How can a small protein cover a patch of oily side chains while also satisfying the charges around it? That is the problem posed by this helical site on ATP synthase subunit delta from Bacteroidota, where leucines, valines and aromatic rings lie among both basic and acidic residues.

The target sequence is: MLNPRVASRYAKSLLDLAAEKGQLEPVHADMLYLQQLIKGSRDFLGLLRSPVIKADTKIKAINAVTAGKVSPITTVFIELMTSKAREAVLPEIITSFIQQYKEHKGIQTVKLTTAVPVSDALKNEIIAQVKKTGGFDKLELEETVDPNIIGGFVLQAGDKLIDASIAYDLKNISRQFENNDFIYKVR

The starting design, a 66-residue minibinder, is: DEEEEEEEEELLVERARRAFRRLLELRDSGNPEAYRAFLRQVEREGEEEQRLEEAEEEEEEEEEEE

A model of the two together, with the target as the first chain:
């Protein structure tokens, strides 16, 4: 099952309950830890996705790997998902949780594509201008280098593409009014 | 049909949310036997749900034969 809506709903359940229990920050740290563990360990990802390992054995293995590294609420969530045979969706749940956490905290992710690597000083200036122009309180920058772009740089906030390497085109305004919760307010 | 599938998914997620809250209550109460018993109950219910889903999928495939 790779339905993004299912993963998003499980992630929302975890986020809501963690916030209710005053445990949102520890659980968020656990999700970051687990995300790195999944990225760095093919064996752990394989454990999550194995169709032949029984739930109680998976729970024991996951708990042994994560012992002392995650909060009890995260441990309970993983045990629940594994008992319901939904552990294979955990990577997607973790990704969705991290995104929902950013939305919960008002953190906007902005993708910066440049033709060449840029200095940290220039990155900070771009971040400051985007915060000021967009009215964002907190901003996280993801940088990509693509030598094929024309001109200086391209910024994207959410699904919105902002092409600063070319003059602003008012005909693209309609694409900026998607019904998501946040749209970078280039206008 | 998509609306009915979405409603079924929402009900399953809501059942999982209630089970999550119950497990946390049992853990907090310091009753590990009750916690493990409830977790085994969740596992048994999940296995039954999976068997029923597999049976329904096989029936749908046979009915969709051309």
């Amino acid at each position: 099952m790779l339905n993004p809506r299912v993963a998003s709903r499980y992630a929302k359940s975890l986020l809501d309950l963690a916030a209710e229990k005053g445990q949102l920050e520890p659980v968020h740290a656990d999700m970051l830890y687990l995300q790195q563990l999944i990225k760095g360990s093919r064996d752990f990802l394989g454990l999550l996705r194995s169709p032949v390992i029984k739930a109680d054995t998976k729970i024991k293995a996951i708990n042994a790997v994560t012992a002392g590294k995650v909060s009890p609420i995260t441990t309970v969530f993983i045990e629940l998902m594994t008992s319901k045979a939904r552990e294979a969706v955990l990577p997607e749940i973790i990704t969705s949780f991290i995104q929902q956490y950013k939305e919960h905290k008002g953190i906007q992710t902005v993708k910066l594509t440049t033709a060449v690597p840029v200095s940290d000083a220039l990155k900070n200036e771009i971040i400051a201008q985007v915060k000021k122009t967009g009215g964002f309180d907190k901003l996280e920058l993801e940088e990509t280098v693509d030598p094929n772009i024309i001109g200086g740089f391209v910024l994207q906030a959410g699904d919105k593409l902002i092409d600063a390497s070319i003059a602003y085109d008012l005909k693209n305004i309609s694409r900026q009014f998607e019904n998501n919760d946040f749209i970078y307010k280039v206008r | 049909d998509e609306e009915e599938e979405e409603e079924e998914e929402e009900l399953l997620v809501e059942r999982a949310r209630r089970a999550f809250r119950r497990l946390l209550e049992l853990r907090d109460s310091g009753n590990p036997e009750a916690y493990r018993a409830f977790l085994r109950q969740v596992e048994r219910e999940g296995e039954e749900e999976q068997r029923l889903e597999e049976a329904e999928e096989e029936e749908e495939e046979e009915e969709e034969e051309e």

All structures and outcomes here are computed predictions, and none comes from an experiment. Each variant is made from and compared with the parent sequence, meaning the best design so far.

Glu43, on the binder's second helix, rests against target Ala55 and Ser83. Is the glutamate 43 to glutamine variant predicted to outperform the parent sequence at binding?

No, they perform alike, and the parent stays. Gln43 keeps only the contact with Ser83, and the negative charge seems to contribute little.

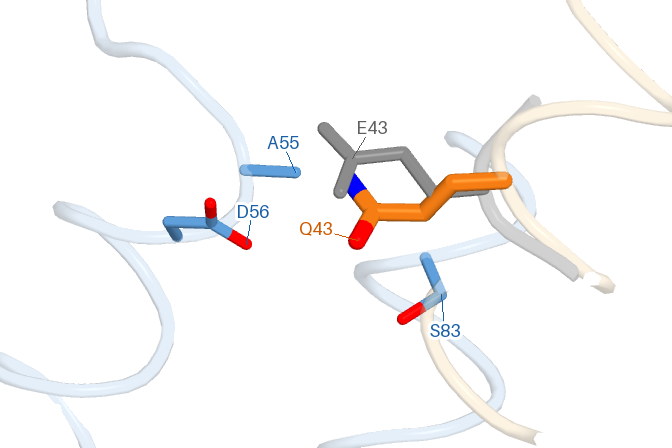
Glutamate 43 to glutamine near target Ala55, Asp56 and Ser83, with the old side chain gray, the new one orange and target residues blue. Throughout, dashed lines are the polar contacts of just the one model drawn; the text counts only contacts that most of the models share.

Val13, on the binder's first helix, touches target Arg9 and Tyr10. In the model, does valine 13 to tyrosine tighten or loosen the complex?

It tightens the modelled complex and is carried forward. Tyr13 lies along target Arg9, Lys12 and Ser13 and hydrogen-bonds to Asp16, while binder Glu9 gains a salt bridge to target Arg5. Tyrosine probably suits this spot because its ring covers more surface and its hydroxyl reaches a polar partner.

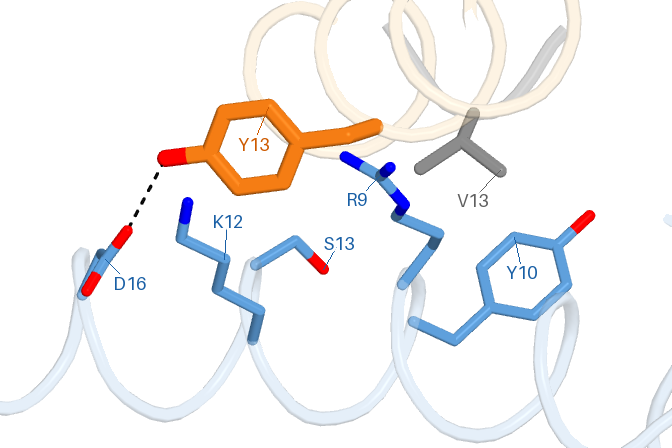
Valine 13 to tyrosine, with target Arg9, Tyr10, Lys12, Ser13 and Asp16.

In this new parent, binder Glu43 only grazes target Ala55 and Ser83. Does glutamate 43 to glutamine compromise predicted recognition here?

No, recognition is unaffected, and the parent is retained. Gln43 grazes the same pair, so the position appears peripheral.

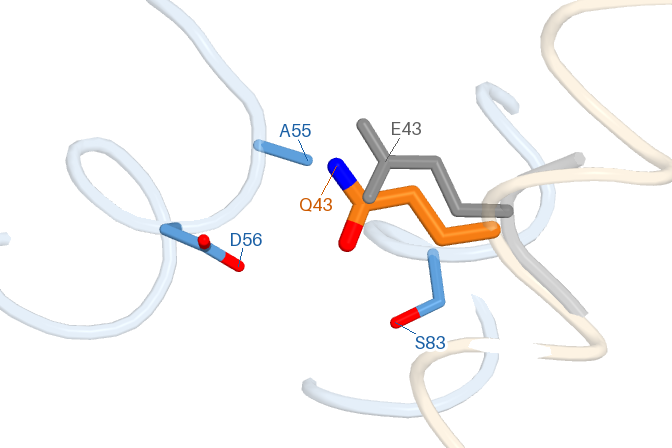
Glutamate 43 to glutamine, with target Ala55, Asp56 and Ser83.

Binder Tyr35 leans on target Val76 and Glu79 and hydrogen-bonds to the latter. Is the tyrosine 35 to leucine variant expected to bind better than its parent?

No, it underperforms by a wide margin in the model, so Tyr35 stays. Leu35 makes no lasting target contact, and binder Leu39 loses its hold on Glu79. Binder Arg27 picks up Val76 and a salt bridge to Glu79, evidently without making up the loss. Leucine presumably lacks both the reach and the hydroxyl that this spot rewards.

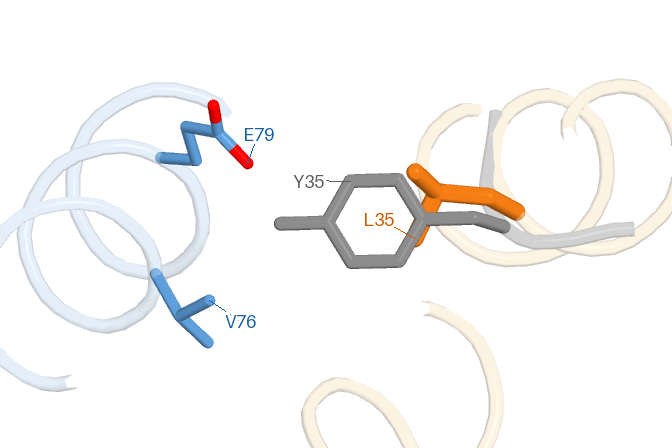
Tyrosine 35 to leucine, with target Val76 and Glu79.

Binder Phe20 sits among target Leu14, Leu17, Ile73, Val76, Phe77 and Leu80, while binder Glu56 and Glu66 have no regular partner on the target. Do phenylalanine 20 to leucine, glutamate 56 to leucine and glutamate 66 to glutamine together tighten or loosen the computed complex?

They tighten it, and all three enter the parent sequence. Leu20 retains Leu14, Leu17, Val76 and Phe77, binder Arg17 now touches target Asp16, and positions 56 and 66 remain unengaged. Leucine may fit the hydrophobic patch more comfortably, or removing two negative charges may help, but no single replacement can be credited.

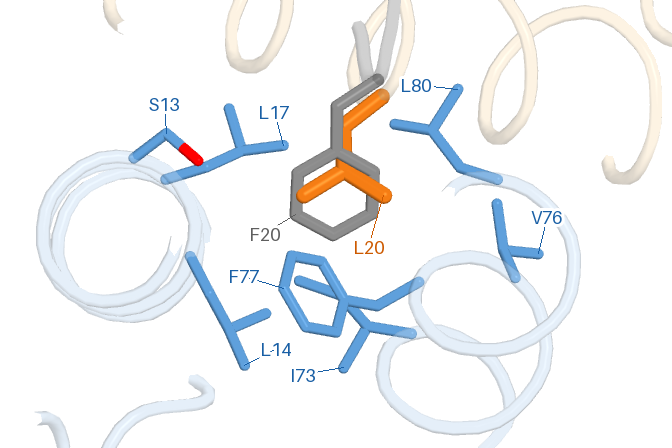
Phenylalanine 20 to leucine, with target Leu14, Leu17, Ile73, Val76, Phe77 and Leu80.

Binder Leu12 brushes target Val6 and Tyr10, Leu20 occupies the patch just described, and Leu24 meets target Ile73 and Val76. Do leucine 12 to tyrosine, leucine 20 to isoleucine and leucine 24 to phenylalanine compromise predicted recognition?

Yes, recognition suffers, and the variant is dropped. Tyr12 settles against Val6 and Tyr10, but Ile20 loses target Leu14 and Val76 while gaining Ser13, and Phe24 trades Val76 for target Lys21 and Pro72. Binder Arg21 also ends up near the like-charged Lys21. Poorer hydrophobic coverage and repulsion are both plausible causes, though the replacements cannot be judged separately.

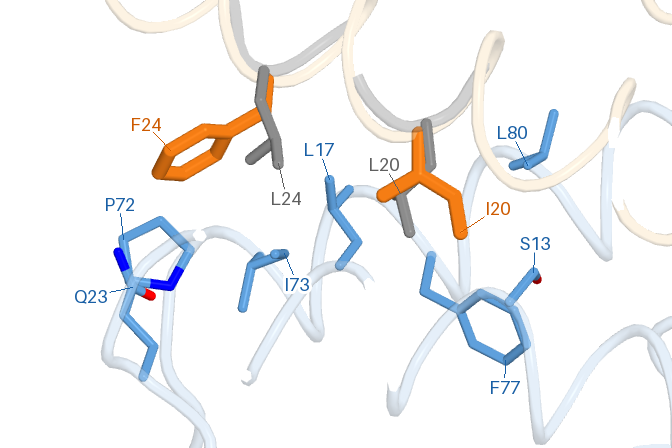
Leucine 20 to isoleucine and leucine 24 to phenylalanine, with target Ser13, Leu17, Pro72, Ile73 and Phe77.

Binder Glu9 forms salt bridges with target Arg5 and Arg9, binder Glu60 skims target Leu2, and binder Glu62 has no stable contact. Is a variant with glutamate 9 to alanine, glutamate 60 to leucine and glutamate 62 to alanine predicted to outperform the parent?

No, they perform alike, and none of these replacements is kept. Ala9 still touches Arg9, while Leu60 and Ala62 engage nothing. The lost salt bridges may be worth little, as is common where water competes for the charges.

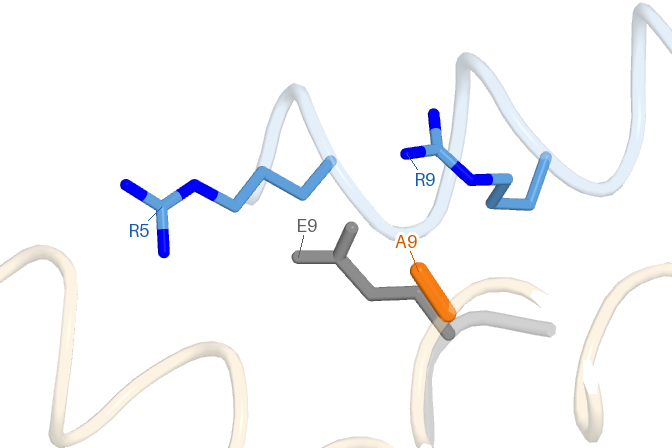
Glutamate 9 to alanine, with target Arg5 and Arg9.

Does glutamate 9 to alanine alone, removing the same pairing with target Arg5 and Arg9, tighten or loosen the modelled complex?

Neither; the complex is about as favorable as before, and Glu9 stays. Ala9 touches Arg9, and binder Glu6 gains a salt bridge to that arginine, which may offer some compensation.

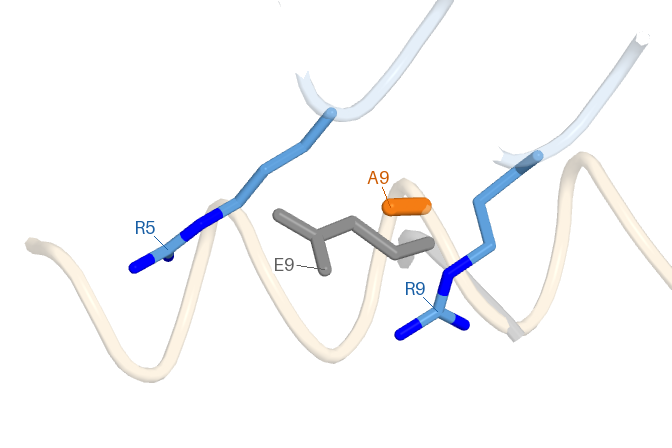
Glutamate 9 to alanine beside target Arg5 and Arg9.

Binder Glu5 pairs with target Arg5, and binder Val42 nestles against target Leu80, Ser83 and Lys84. Do glutamate 5 to phenylalanine and valine 42 to asparagine compromise recognition in the model?

Yes, predicted recognition is compromised, and the parent stands. Phe5 loses contact with the target and Asn42 keeps only Leu80, although binder Leu39 gains Ser83. The cost could come from the missing salt bridge, from placing a polar amide against nonpolar surface, or from both.

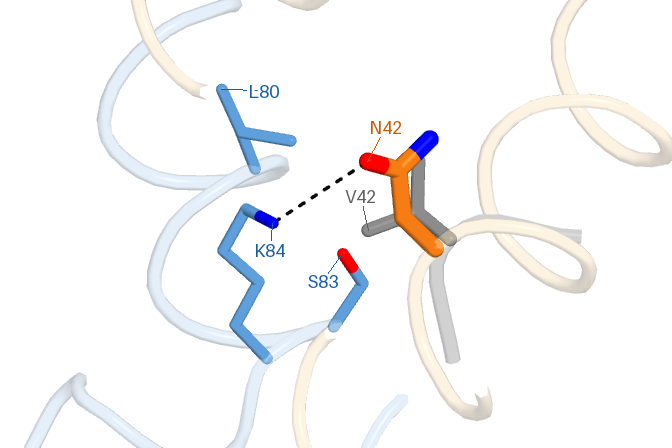
Valine 42 to asparagine, with target Leu80, Ser83 and Lys84.

Binder Glu53 touches target Val6 and forms a salt bridge with Arg86, while binder Glu57 just reaches target Met1. Are glutamate 53 to isoleucine and glutamate 57 to aspartate expected to improve on the parent's binding?

No, the two designs perform alike, so the parent continues. Ile53 keeps Val6 without the salt bridge, and Asp57 has no lasting contact. This charge pair seems dispensable.

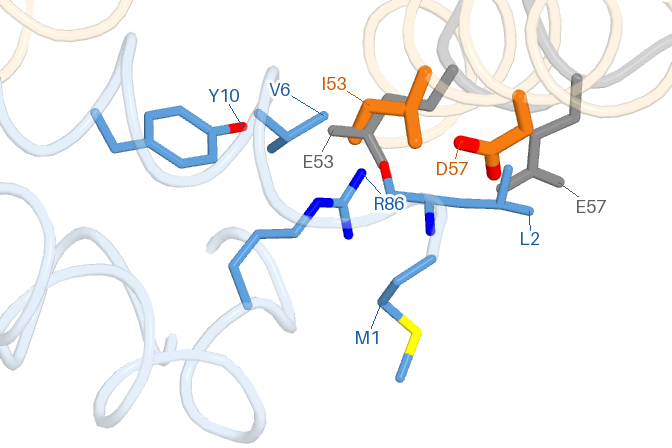
Glutamate 53 to isoleucine and glutamate 57 to aspartate, with target Met1, Val6 and Arg86.

Binder Leu12 makes glancing contact with target Val6 and Tyr10, as binder Gly46 does with target Arg86. Do leucine 12 to isoleucine and glycine 46 to alanine tighten or loosen the computed complex?

They tighten it, and both are carried forward. Ile12 fits against target Val6, Arg9 and Tyr10, and Ala46 against target Lys84. Firmer packing at either position could explain the gain, and alanine also favors a helix more than glycine does.

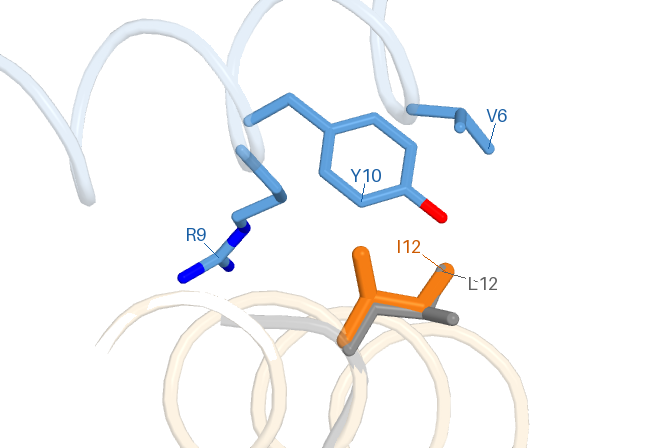
Leucine 12 to isoleucine, with target Val6, Arg9 and Tyr10.

Binder Glu7 has no regular target partner, binder Glu9 pairs with target Arg5 and Arg9, and binder Arg17 forms salt bridges with target Asp16 and Glu20. Do glutamate 7 to alanine, glutamate 9 to alanine and arginine 17 to lysine compromise predicted recognition?

No, recognition is unaffected, and the parent stays. Ala7 is unengaged, Ala9 touches Arg9, and binder Glu6 takes over both target arginines. Lys17 gives up Asp16 but keeps the Glu20 bridge and lies against target Ser13 and Leu17, so gains and losses may roughly cancel.

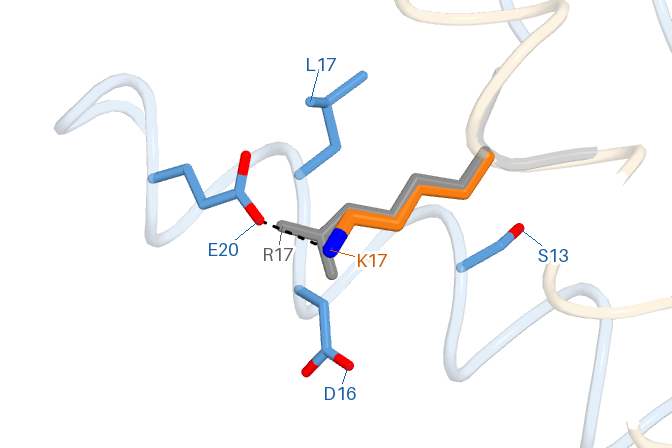
Arginine 17 to lysine, with target Ser13, Asp16, Leu17 and Glu20.

The parent's Glu9 still bridges to target Arg5 and Arg9. Is glutamate 9 to alanine, made alone in this background, predicted to outperform it?

No, they perform alike, and the replacement is not adopted. Again Ala9 touches Arg9 and binder Glu6 pairs with it, suggesting that the acidic residues here overlap in function.

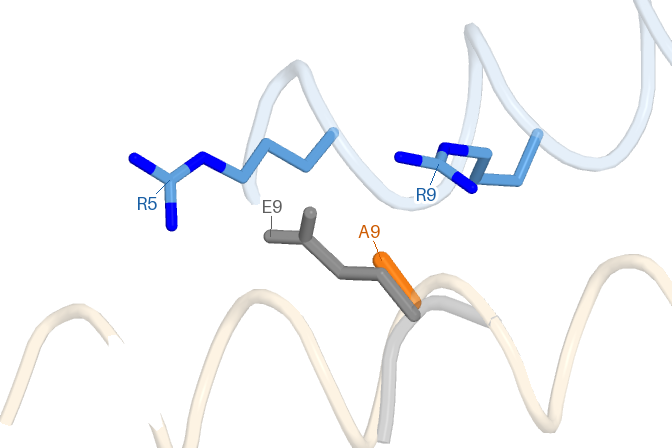
Glutamate 9 to alanine, shown with target Arg5 and Arg9.

Binder Glu9 pairs with those target arginines, and binder Arg17 with target Asp16 and Glu20. In the model, do glutamate 9 to alanine and arginine 17 to tyrosine tighten or loosen the complex?

Neither; modelled binding is essentially unchanged, and the parent remains. Ala9 makes a backbone hydrogen bond to target Arg9, which binder Glu6 also engages. Tyr17 covers target Ser13, Asp16 and Leu17 and hydrogen-bonds to Glu20, perhaps offsetting the lost salt bridges.

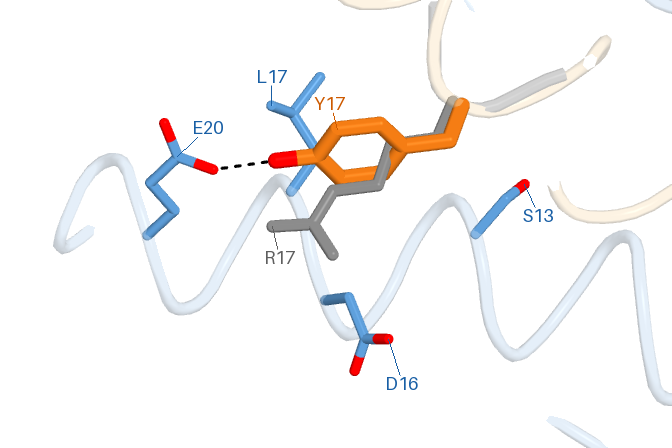
Arginine 17 to tyrosine, with target Ser13, Asp16, Leu17 and Glu20.

Glu49 and Glu57, on the binder's second helix, make no lasting contact with the target. Is a variant with glutamate 49 to aspartate and glutamate 57 to glutamine predicted to bind better than the parent?

No, they perform alike, and neither replacement is kept. Asp49 and Gln57 are just as unengaged, which probably explains why they matter so little.

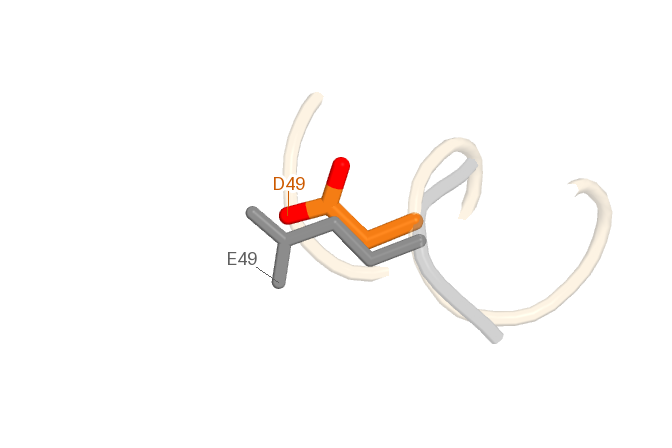
Glutamate 49 to aspartate, with no target residue near enough to be drawn.

Binder Arg17 still forms salt bridges with target Asp16 and Glu20. Does arginine 17 to tyrosine by itself compromise predicted recognition?

No, recognition is unaffected, and Arg17 is retained. Tyr17 again covers target Ser13, Asp16 and Leu17 and hydrogen-bonds to Glu20, which appears to be a fair exchange for charge pairing.

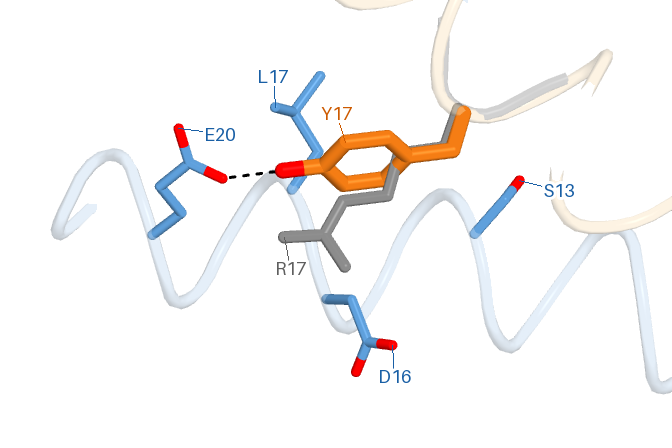
Arginine 17 to tyrosine beside target Ser13, Asp16, Leu17 and Glu20.

The best design overall carries valine 13 to tyrosine, phenylalanine 20 to leucine, glutamate 56 to leucine, glutamate 66 to glutamine, leucine 12 to isoleucine and glycine 46 to alanine. It is predicted to bind far better than the starting design, and its interface is modelled with confidence.

Its sequence is: DEEEEEEEEELIYERARRALRRLLELRDSGNPEAYRAFLRQVEREAEEEQRLEEALEEEEEEEEEQ

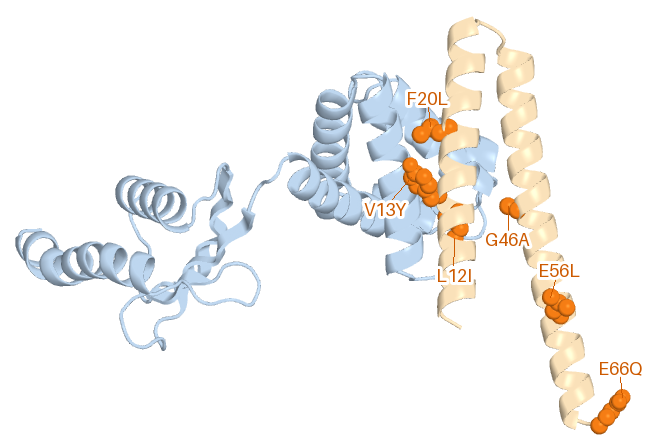
The whole final complex, with the target pale blue, the binder pale orange and the side chains that differ from the start as orange spheres.

What, then, does this target want from a binder? The predictions favor a nonpolar center, with binder Leu20, Leu23 and Leu24 covering target Leu14, Leu17, Ile73, Val76, Phe77 and Leu80. They also favor two flanking tyrosines that each pack and hydrogen-bond to an acid: binder Tyr13 with target Asp16, and binder Tyr35 with target Glu79. These are the clearest preferences, since each is tested alone. Nonpolar side chains at binder Ile12, Val42 and Ala46 extend the packing, though their support comes from combined replacements.

The charged rim is more forgiving in the model. Binder position 9 tolerates alanine with other glutamates nearby, position 17 accepts arginine, lysine or tyrosine, and position 43 needs no charge. The predictions argue most strongly against leucine at binder position 35. They also disfavor combining Tyr12, Ile20 and Phe24 in the binder, or pairing Phe5 with a polar Asn42.